Q: The target is a META domain-containing protein from Paracoccus, and the binder is a nanobody.

Target sequence: MRCSDLAKLAAVTFIAGCAPVAAPPLDGSYRLAGIDGAPIAGTANLQIDGATLSGHGPCNRFHAQNLSQWPQIDLTAIASTRRLCVQDGGEAAFLAALGQVETARRTRDVLTLSGPDHILRFTAE

Starting nanobody: QVQLQESGGGLVQSGGSLRLSCAASRNISSLELMGWYRQAPGNQRELVASIYDPDKTYYVDSVKGRFTISRDIAENTVYLQMNSLNPEDTAVYYCKGEFFSGSSLEDYWGKGTQVTVSS

The two are predicted to dock like this:
């Protein structure tokens, strides 16, 4: 927890001084291994830095903010560039799957992002 | 090393049902993504369904509502219940598991089981 948060909560908080917000164990760089167990056309990567998610799909860069708190995920507002993409649906599949994830789990070097429609698996770099 | 063994394939009439089984030589836990894939002659192998704990299941559109993936922890087995089969479902069906080898995942495949749906 940041010191500026204490100033905003001074009336009711029990936080004595600056309690640090634990760094999410999920920060890092990742490469997509698959969606639902299958590869996509092209490659994708993901960088997590606090609430910020960014990276590169098969054709375009993307950026999003997690509107929830890890390990819960809300990425309903993903921004991406719009380069011409000749890949057969790999980028659309990646961004659609990423947009519906609801929970994260990291086990060893594997990051799993799962939601109601799709599960994405990444390998840490 | 993981061994995967499929069973339950065969010949069935259109509209019929089959249940495929995939037995694993290593325990299937909450960490493994298990799935069923199929390959018709002349086609690439395609995903059919996958399962990840806590019972998160995923299906390709062509089988939603007809196929059900499940698992039995006590028997260390993954199932694919296939209902309302049609000739387009004819293929060799493969089980795949993503198991940890050290810190990362490795894919293991079964040898496949033939499913043939007659019109």
């Amino acid at each position: 927890m940041r010191c500026s948060d204490l100033a905003k909560l001074a009336a009711v908080t029990f936080i004595a001084g600056c309690a640090p917000v634990a760094a999410p164990p999920l920060d890092g760089s990742y490469r997509l291994a698959g969606i639902d167990g299958a590869p996509i056309a092209g490659t994708a990567n993901l960088q997590i830095d606090g609430a910020t998610l960014s990276g590169h799909g098969p054709c375009n860069r993307f950026h999003a903010q997690n509107l929830s708190q890890w390990p819960q995920i809300d990425l309903t507002a993903i921004a991406s560039t719009r380069r011409l993409c000749v890949q057969d649906g790999g980028e659309a599949a990646f961004l659609a799957a990423l947009g519906q994830v609801e929970t994260a789990r990291r086990t060893r070097d594997v990051l799993t992002l799962s939601g109601p429609d799709h599960i994405l698996r990444f390998t840490a770099e | 090393q993981v061994q995967l063994q499929e069973s339950g394939g065969g010949l069935v009439q259109s509209g019929g049902s089959l249940r495929l089984s995939c037995a694993a030589s290593r325990n299937i836990s909450s960490l493994e993504l298990m799935g069923w894939y199929r390959q018709a002659p002349g086609n690439q192998r395609e995903l059919v369904a996958s399962i990840y704990d806590p019972d998160k299941t995923y299906y390709v559109d062509s089988v939603k509502g007809r196929f059900t993936i499940s698992r039995d922890i006590a028997e260390n087995t993954v199932y694919l219940q296939m209902n309302s089969l049609n000739p387009e479902d004819t293929a060799v069906y493969y089980c795949k598991g993503e198991f940890f080898s050290g810190s990362s995942l490795e894919d293991y495949w079964g040898k496949g089981t033939q499913v043939t749906v007659s019109s």

Where do they meet?

A: The site combines target strands carrying Arg105, Thr107, Ser114, Ile119 and Arg121 with loops around Asp36, Asp109 and Asp117. Numbering is sequential along each chain, with no antibody scheme. All structures here are computed, and the effects on binding are predicted from them rather than measured.

Q: What does the first trial, L31D, do?

A: The binder's Leu31, in CDR1, rests on target Thr107 and makes a backbone hydrogen bond to Arg121. With aspartate, predicted affinity rises, and L31D is carried forward. Asp31 keeps those contacts, adding a salt bridge to target Arg105 and a hydrogen bond to Thr107. A negative charge probably suits this arginine-rich patch.

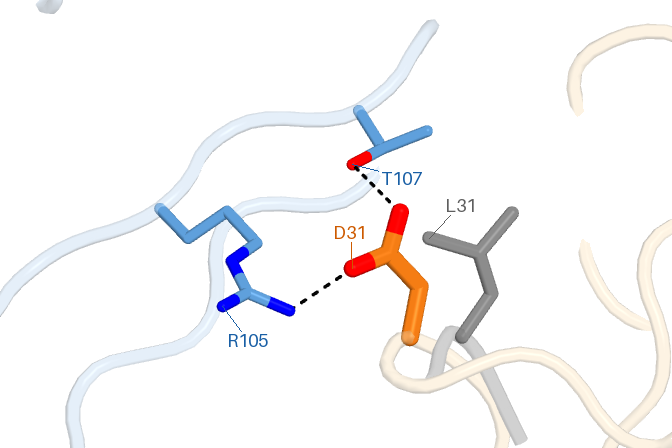
L31D is shown beside target Arg105 and Thr107, with the old side chain gray, the new one orange and target residues blue. Throughout, dashed lines are the polar contacts of just the one model drawn; only those that persist from model to model count as bonds in the text.

Q: Building on that, what about Y58K?

A: Tyr58, in CDR2, lies against target Asp36, Asp117, His118 and Ile119 and hydrogen-bonds to the Gly115 backbone. Lysine is predicted to weaken binding greatly, so tyrosine stays. Lys58 reaches only Asp36 and Asp117, bonding to the latter's backbone, and binder Glu98 loses its salt bridge to target Arg121. A flexible chain seems a poor replacement for the broad ring.

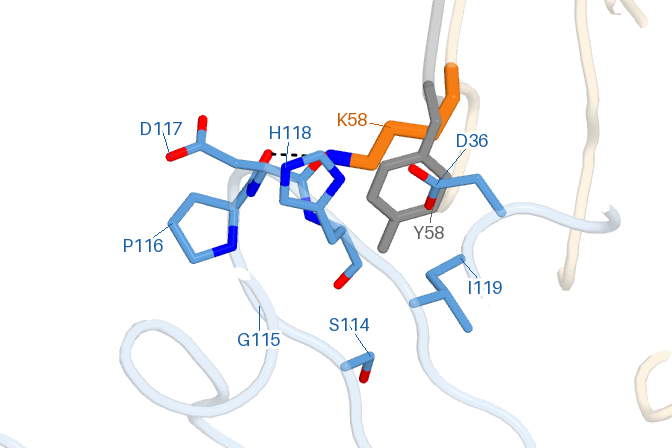
Y58K is shown with target Asp36 and the stretch from Ser114 to Ile119.

Q: How does S103G fare in CDR3?

A: The binder's Ser103 sits against target Asp109, with hydrogen bonds that include one between backbones. Predicted affinity hardly moves, and the substitution is not kept. Gly103 only grazes target Arg108, and binder Gly102 loses its bond to that residue, suggesting that these loop contacts contribute little.

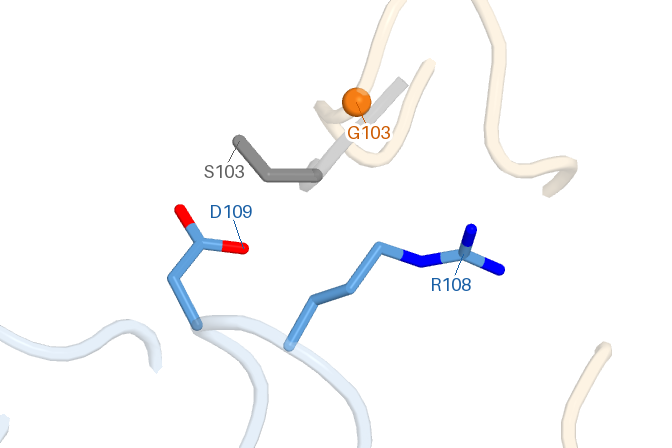
S103G is shown with target Arg108 and Asp109.

Q: And G102E, next door?

A: The binder's Gly102 hydrogen-bonds through its backbone to target Arg108. Glutamate is predicted to be harmless but no help, so glycine remains. That bond survives, while binder Ser103 loses its bonds to target Asp109 and binder Lys56 gains one to target Thr103. The new charge finds no salt bridge, which may explain the indifference.

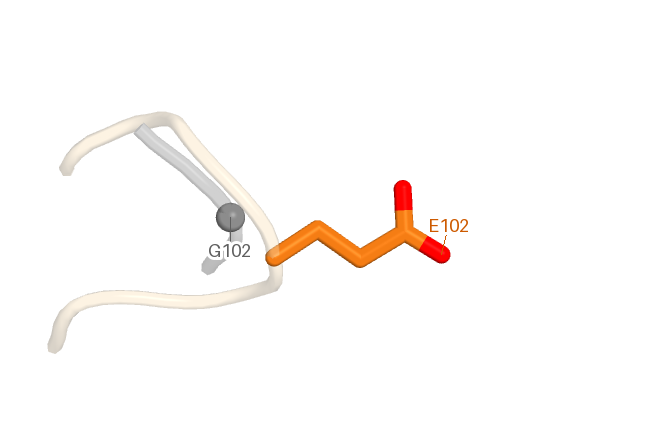
G102E is shown with no target residue close enough to draw.

Q: What happens with S50A?

A: Ser50, in CDR2, hydrogen-bonds to the backbone of target Asp36. Predicted affinity falls sharply, and serine is retained. Alanine makes only glancing contact with Asp36, and no other contacts change, so the hydroxyl's bond appears important.

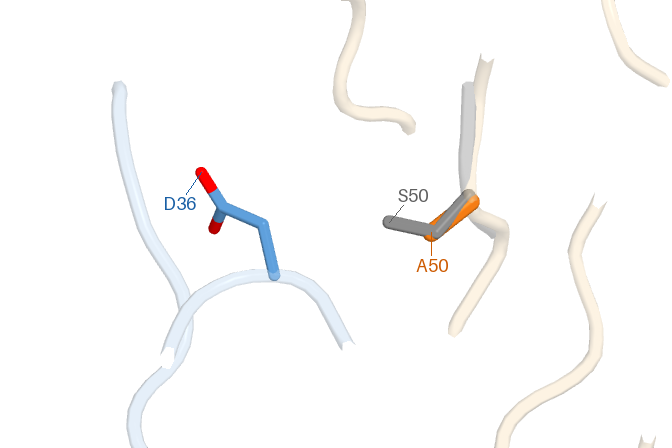
S50A is shown beside target Asp36.

Q: What does S103T change?

A: It adds a methyl group to the binder's serine that bonds to target Asp109. Predicted binding stays about level, leaving the best design so far unchanged. Threonine reproduces serine's contacts, and its methyl apparently adds nothing useful.

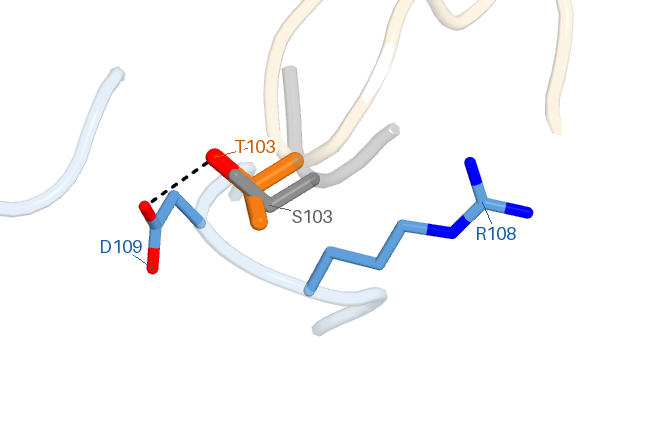
S103T is shown with target Arg108 and Asp109.

Q: How about Y58L?

A: This replaces the binder's ring spanning target Asp36 and the Asp117 loop with a branched hydrophobic side chain. It is predicted to impair binding severely and is dropped. The variant has no reliable modelled placement, so its contacts are unknown, but hydrophobicity alone seems insufficient here.

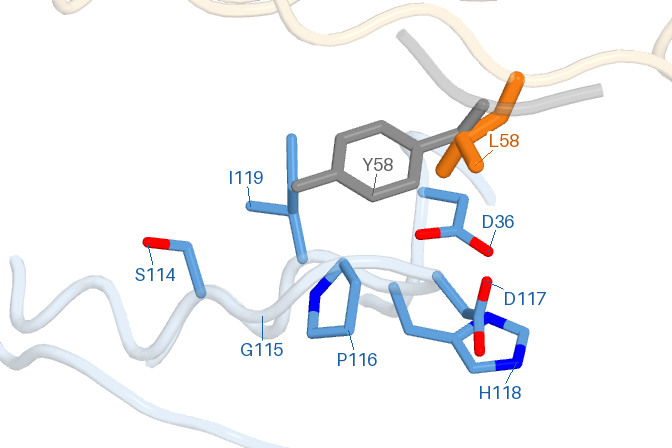
Y58L is shown with target Asp36 and Ser114 through Ile119.

Q: What comes of K56I?

A: Lys56, in CDR2, touches and hydrogen-bonds to target Ser114. Isoleucine is predicted to be very harmful and is set aside. It leans on target Ile119 instead, while binder Tyr58 loses its contacts with target Gly115, Asp117 and Ile119. Losing the polar bond and disturbing the tyrosine probably both matter.

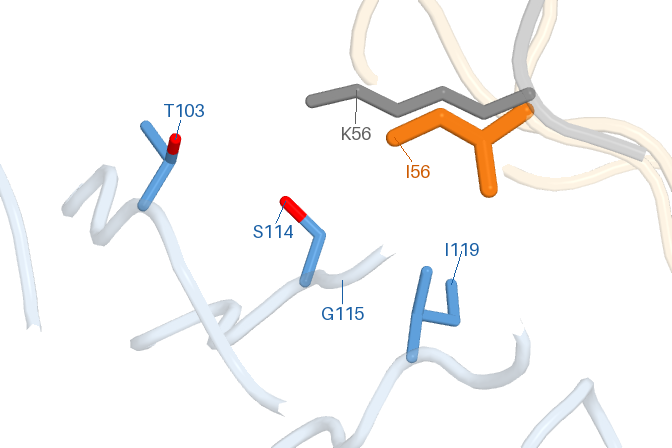
K56I is shown with target Thr103, Ser114, Gly115 and Ile119.

Q: And K56Q?

A: Here a neutral amide replaces the binder's charged contact with target Ser114. Predicted affinity falls, though less than with isoleucine, and lysine stays. Glutamine still hydrogen-bonds to Ser114 but no longer packs against it, so lysine's reach or charge may count too.

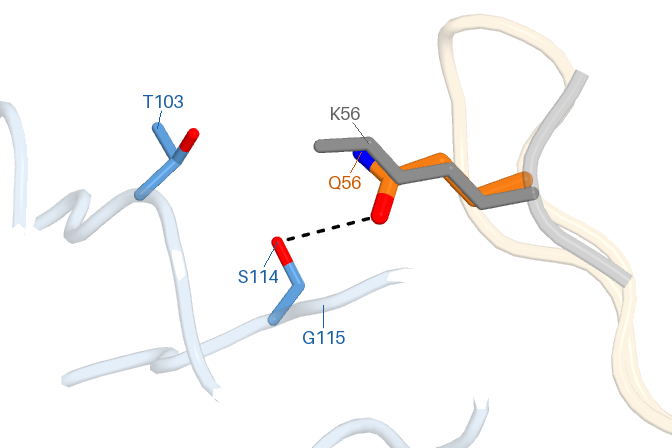
K56Q is shown with target Thr103, Ser114 and Gly115.

Q: What is the prediction for S103L?

A: The binder's Ser103, paired with target Asp109, gives up its hydroxyl. The substitution is predicted to be neutral and is not adopted. Leucine keeps the bond between backbones and lies against target Arg108 and Asp109. With glycine and threonine also tolerated, the side chain seems to matter little.

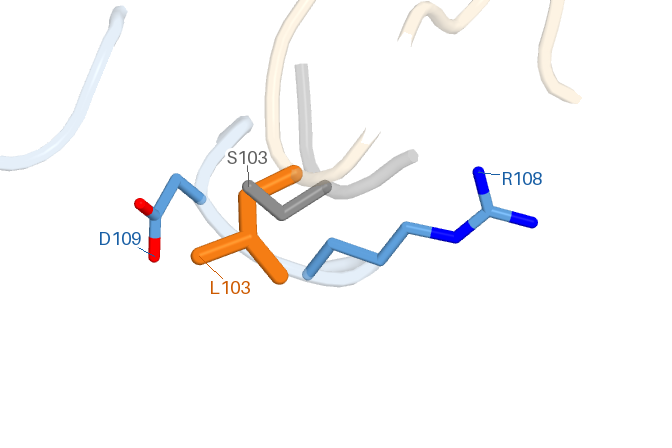
S103L is shown with target Arg108 and Asp109.

Q: Where does Y58D lead?

A: A short acid replaces the binder's tyrosine against target Asp36, Asp117, His118 and Ile119. Predicted affinity falls steeply, so Tyr58 remains. No dependable pose emerges to show contacts, though losing the ring and placing a negative charge near two aspartates are plausible causes.

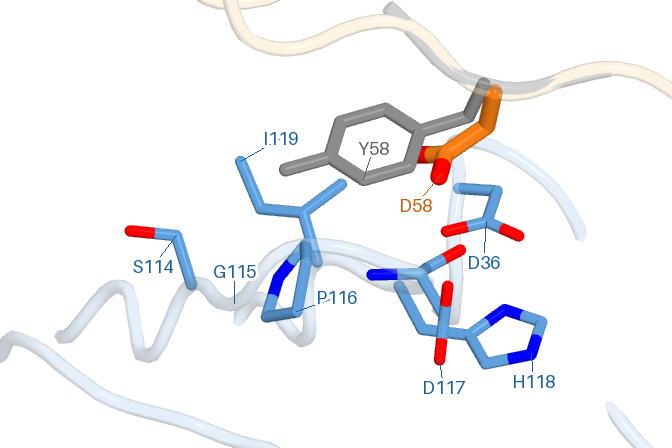
Y58D is laid onto the earlier design's pose, with target Asp36 and Ser114 through Ile119.

Q: What does Y52T do?

A: Tyr52, in CDR2, covers target Thr112 and Ile119. Threonine is predicted to weaken binding greatly and is discarded. It touches only Ile119, and binder Tyr58 loses contact with target Gly115, Asp117 and His118. Gains elsewhere, including a salt bridge from binder Asp31 to target Arg108, do not compensate. The ring may help seat CDR2 as a whole.

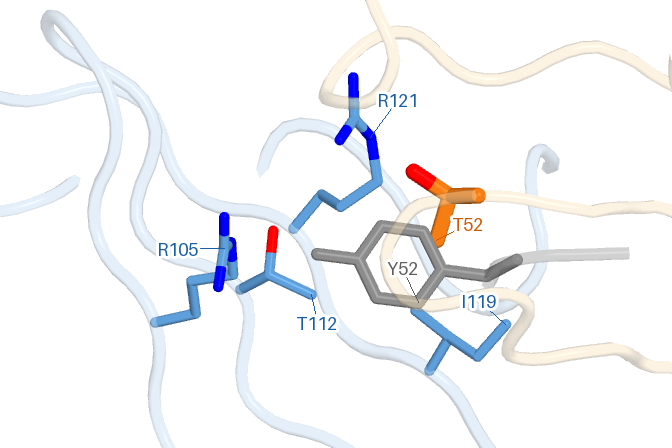
Y52T is shown with target Arg105, Thr112, Ile119 and Arg121.

Q: How does Y58A compare with the best design so far?

A: It trims the binder's ring against target Asp36 and the Asp117 loop to a methyl group. This is predicted to impair binding and is not kept. Ala58 touches only Asp36, again pointing to the ring's value. The contacts do not explain why alanine costs less than lysine, leucine or aspartate.

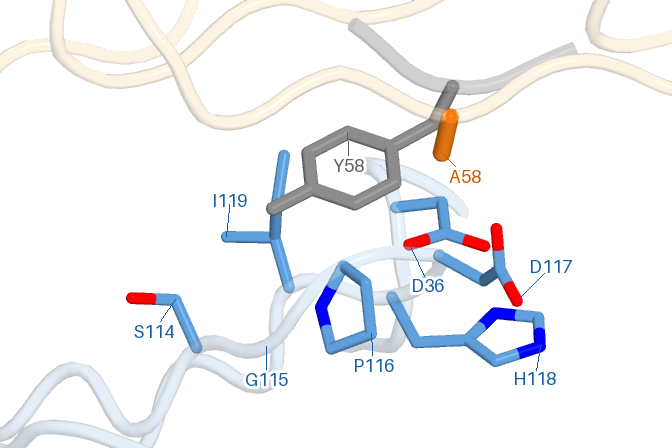
Y58A is shown with target Asp36 and Ser114 through Ile119.

Q: What about G102R?

A: A long, positive side chain goes where the binder's backbone bonds to target Arg108. Predicted affinity is essentially unchanged, and glycine stays. Arginine merely brushes Arg108, and binder Ser103 loses its hydrogen bonds to target Asp109, which again look dispensable.

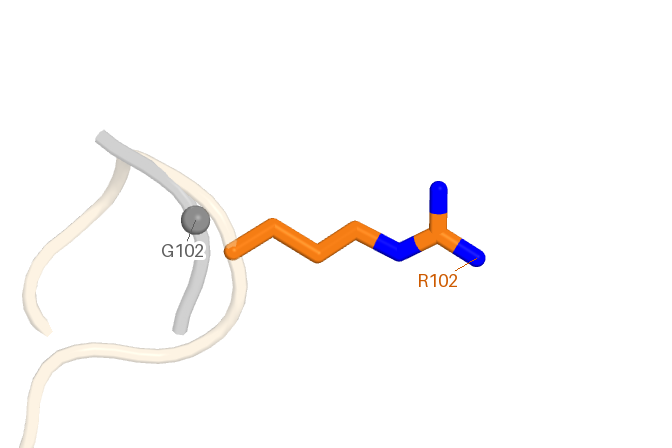
G102R is shown with no target residue near enough to draw.

Q: What happens with S30G?

A: Ser30, in CDR1, hydrogen-bonds to target Arg105. Glycine is predicted to strengthen binding, so S30G joins L31D in the best design so far. Gly30 scarcely contacts Arg105, while binder Lys56 gains a hydrogen bond to target Thr103. That bond also appears with G102E, without net benefit, so the contacts leave the gain unexplained. Glycine's flexibility might help CDR1 settle.

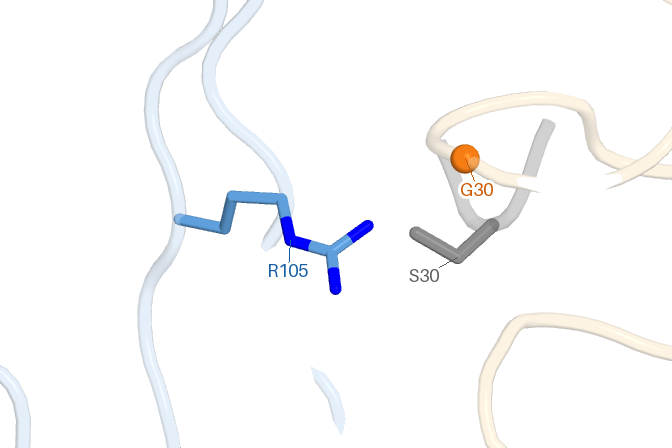
S30G is shown beside target Arg105.

Q: On that background, what does G102L do?

A: The binder's Gly102 still has its backbone bond to target Arg108. Leucine is predicted to be harmful and is left out. It hardly reaches Arg108, and the hydrogen bonds from binder Ser103 to target Asp109 and binder Lys56 to target Thr103 disappear. Arginine sheds similar CDR3 contacts without penalty, so the cause may be leucine's hydrophobicity or the lost Lys56 bond.

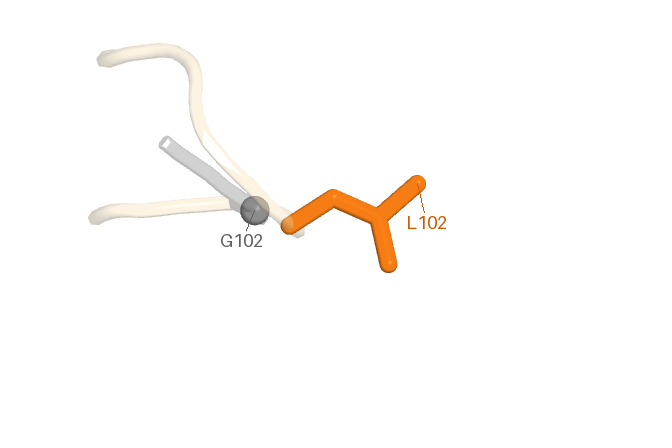
G102L is shown with no target residue within drawing range.

Q: Which design is best overall?

A: It is S30G/L31D, which has a confidently modelled interface and higher predicted affinity than the start.

Final nanobody: QVQLQESGGGLVQSGGSLRLSCAASRNISGDELMGWYRQAPGNQRELVASIYDPDKTYYVDSVKGRFTISRDIAENTVYLQMNSLNPEDTAVYYCKGEFFSGSSLEDYWGKGTQVTVSS

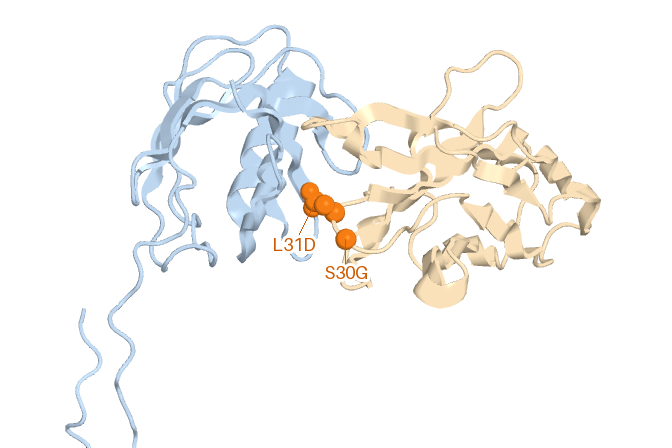
The final complex shows the target in pale blue, the binder in pale orange and the S30G/L31D changes as orange spheres.

Q: What does this target want from a binder?

A: In CDR1, the predictions favor aspartate at 31, which in the final design forms salt bridges with target Arg105 and Arg121, and glycine at 30. CDR2 appears to carry much of the interface. The favored residues there are serine at 50 for the target's Asp36 backbone, tyrosine at 52 over Thr112 and Ile119, lysine at 56 reaching Thr103 and Ser114, and tyrosine at 58 across Asp36 and the Asp117 loop.

In CDR3, position 103 tolerates glycine, threonine or leucine, and 102 accepts either charge, all without predicted gain. The predictions argue against leucine at 102, replacing either of those CDR2 rings, removing the Ser50 hydroxyl, or trading Lys56 for a shorter, uncharged side chain.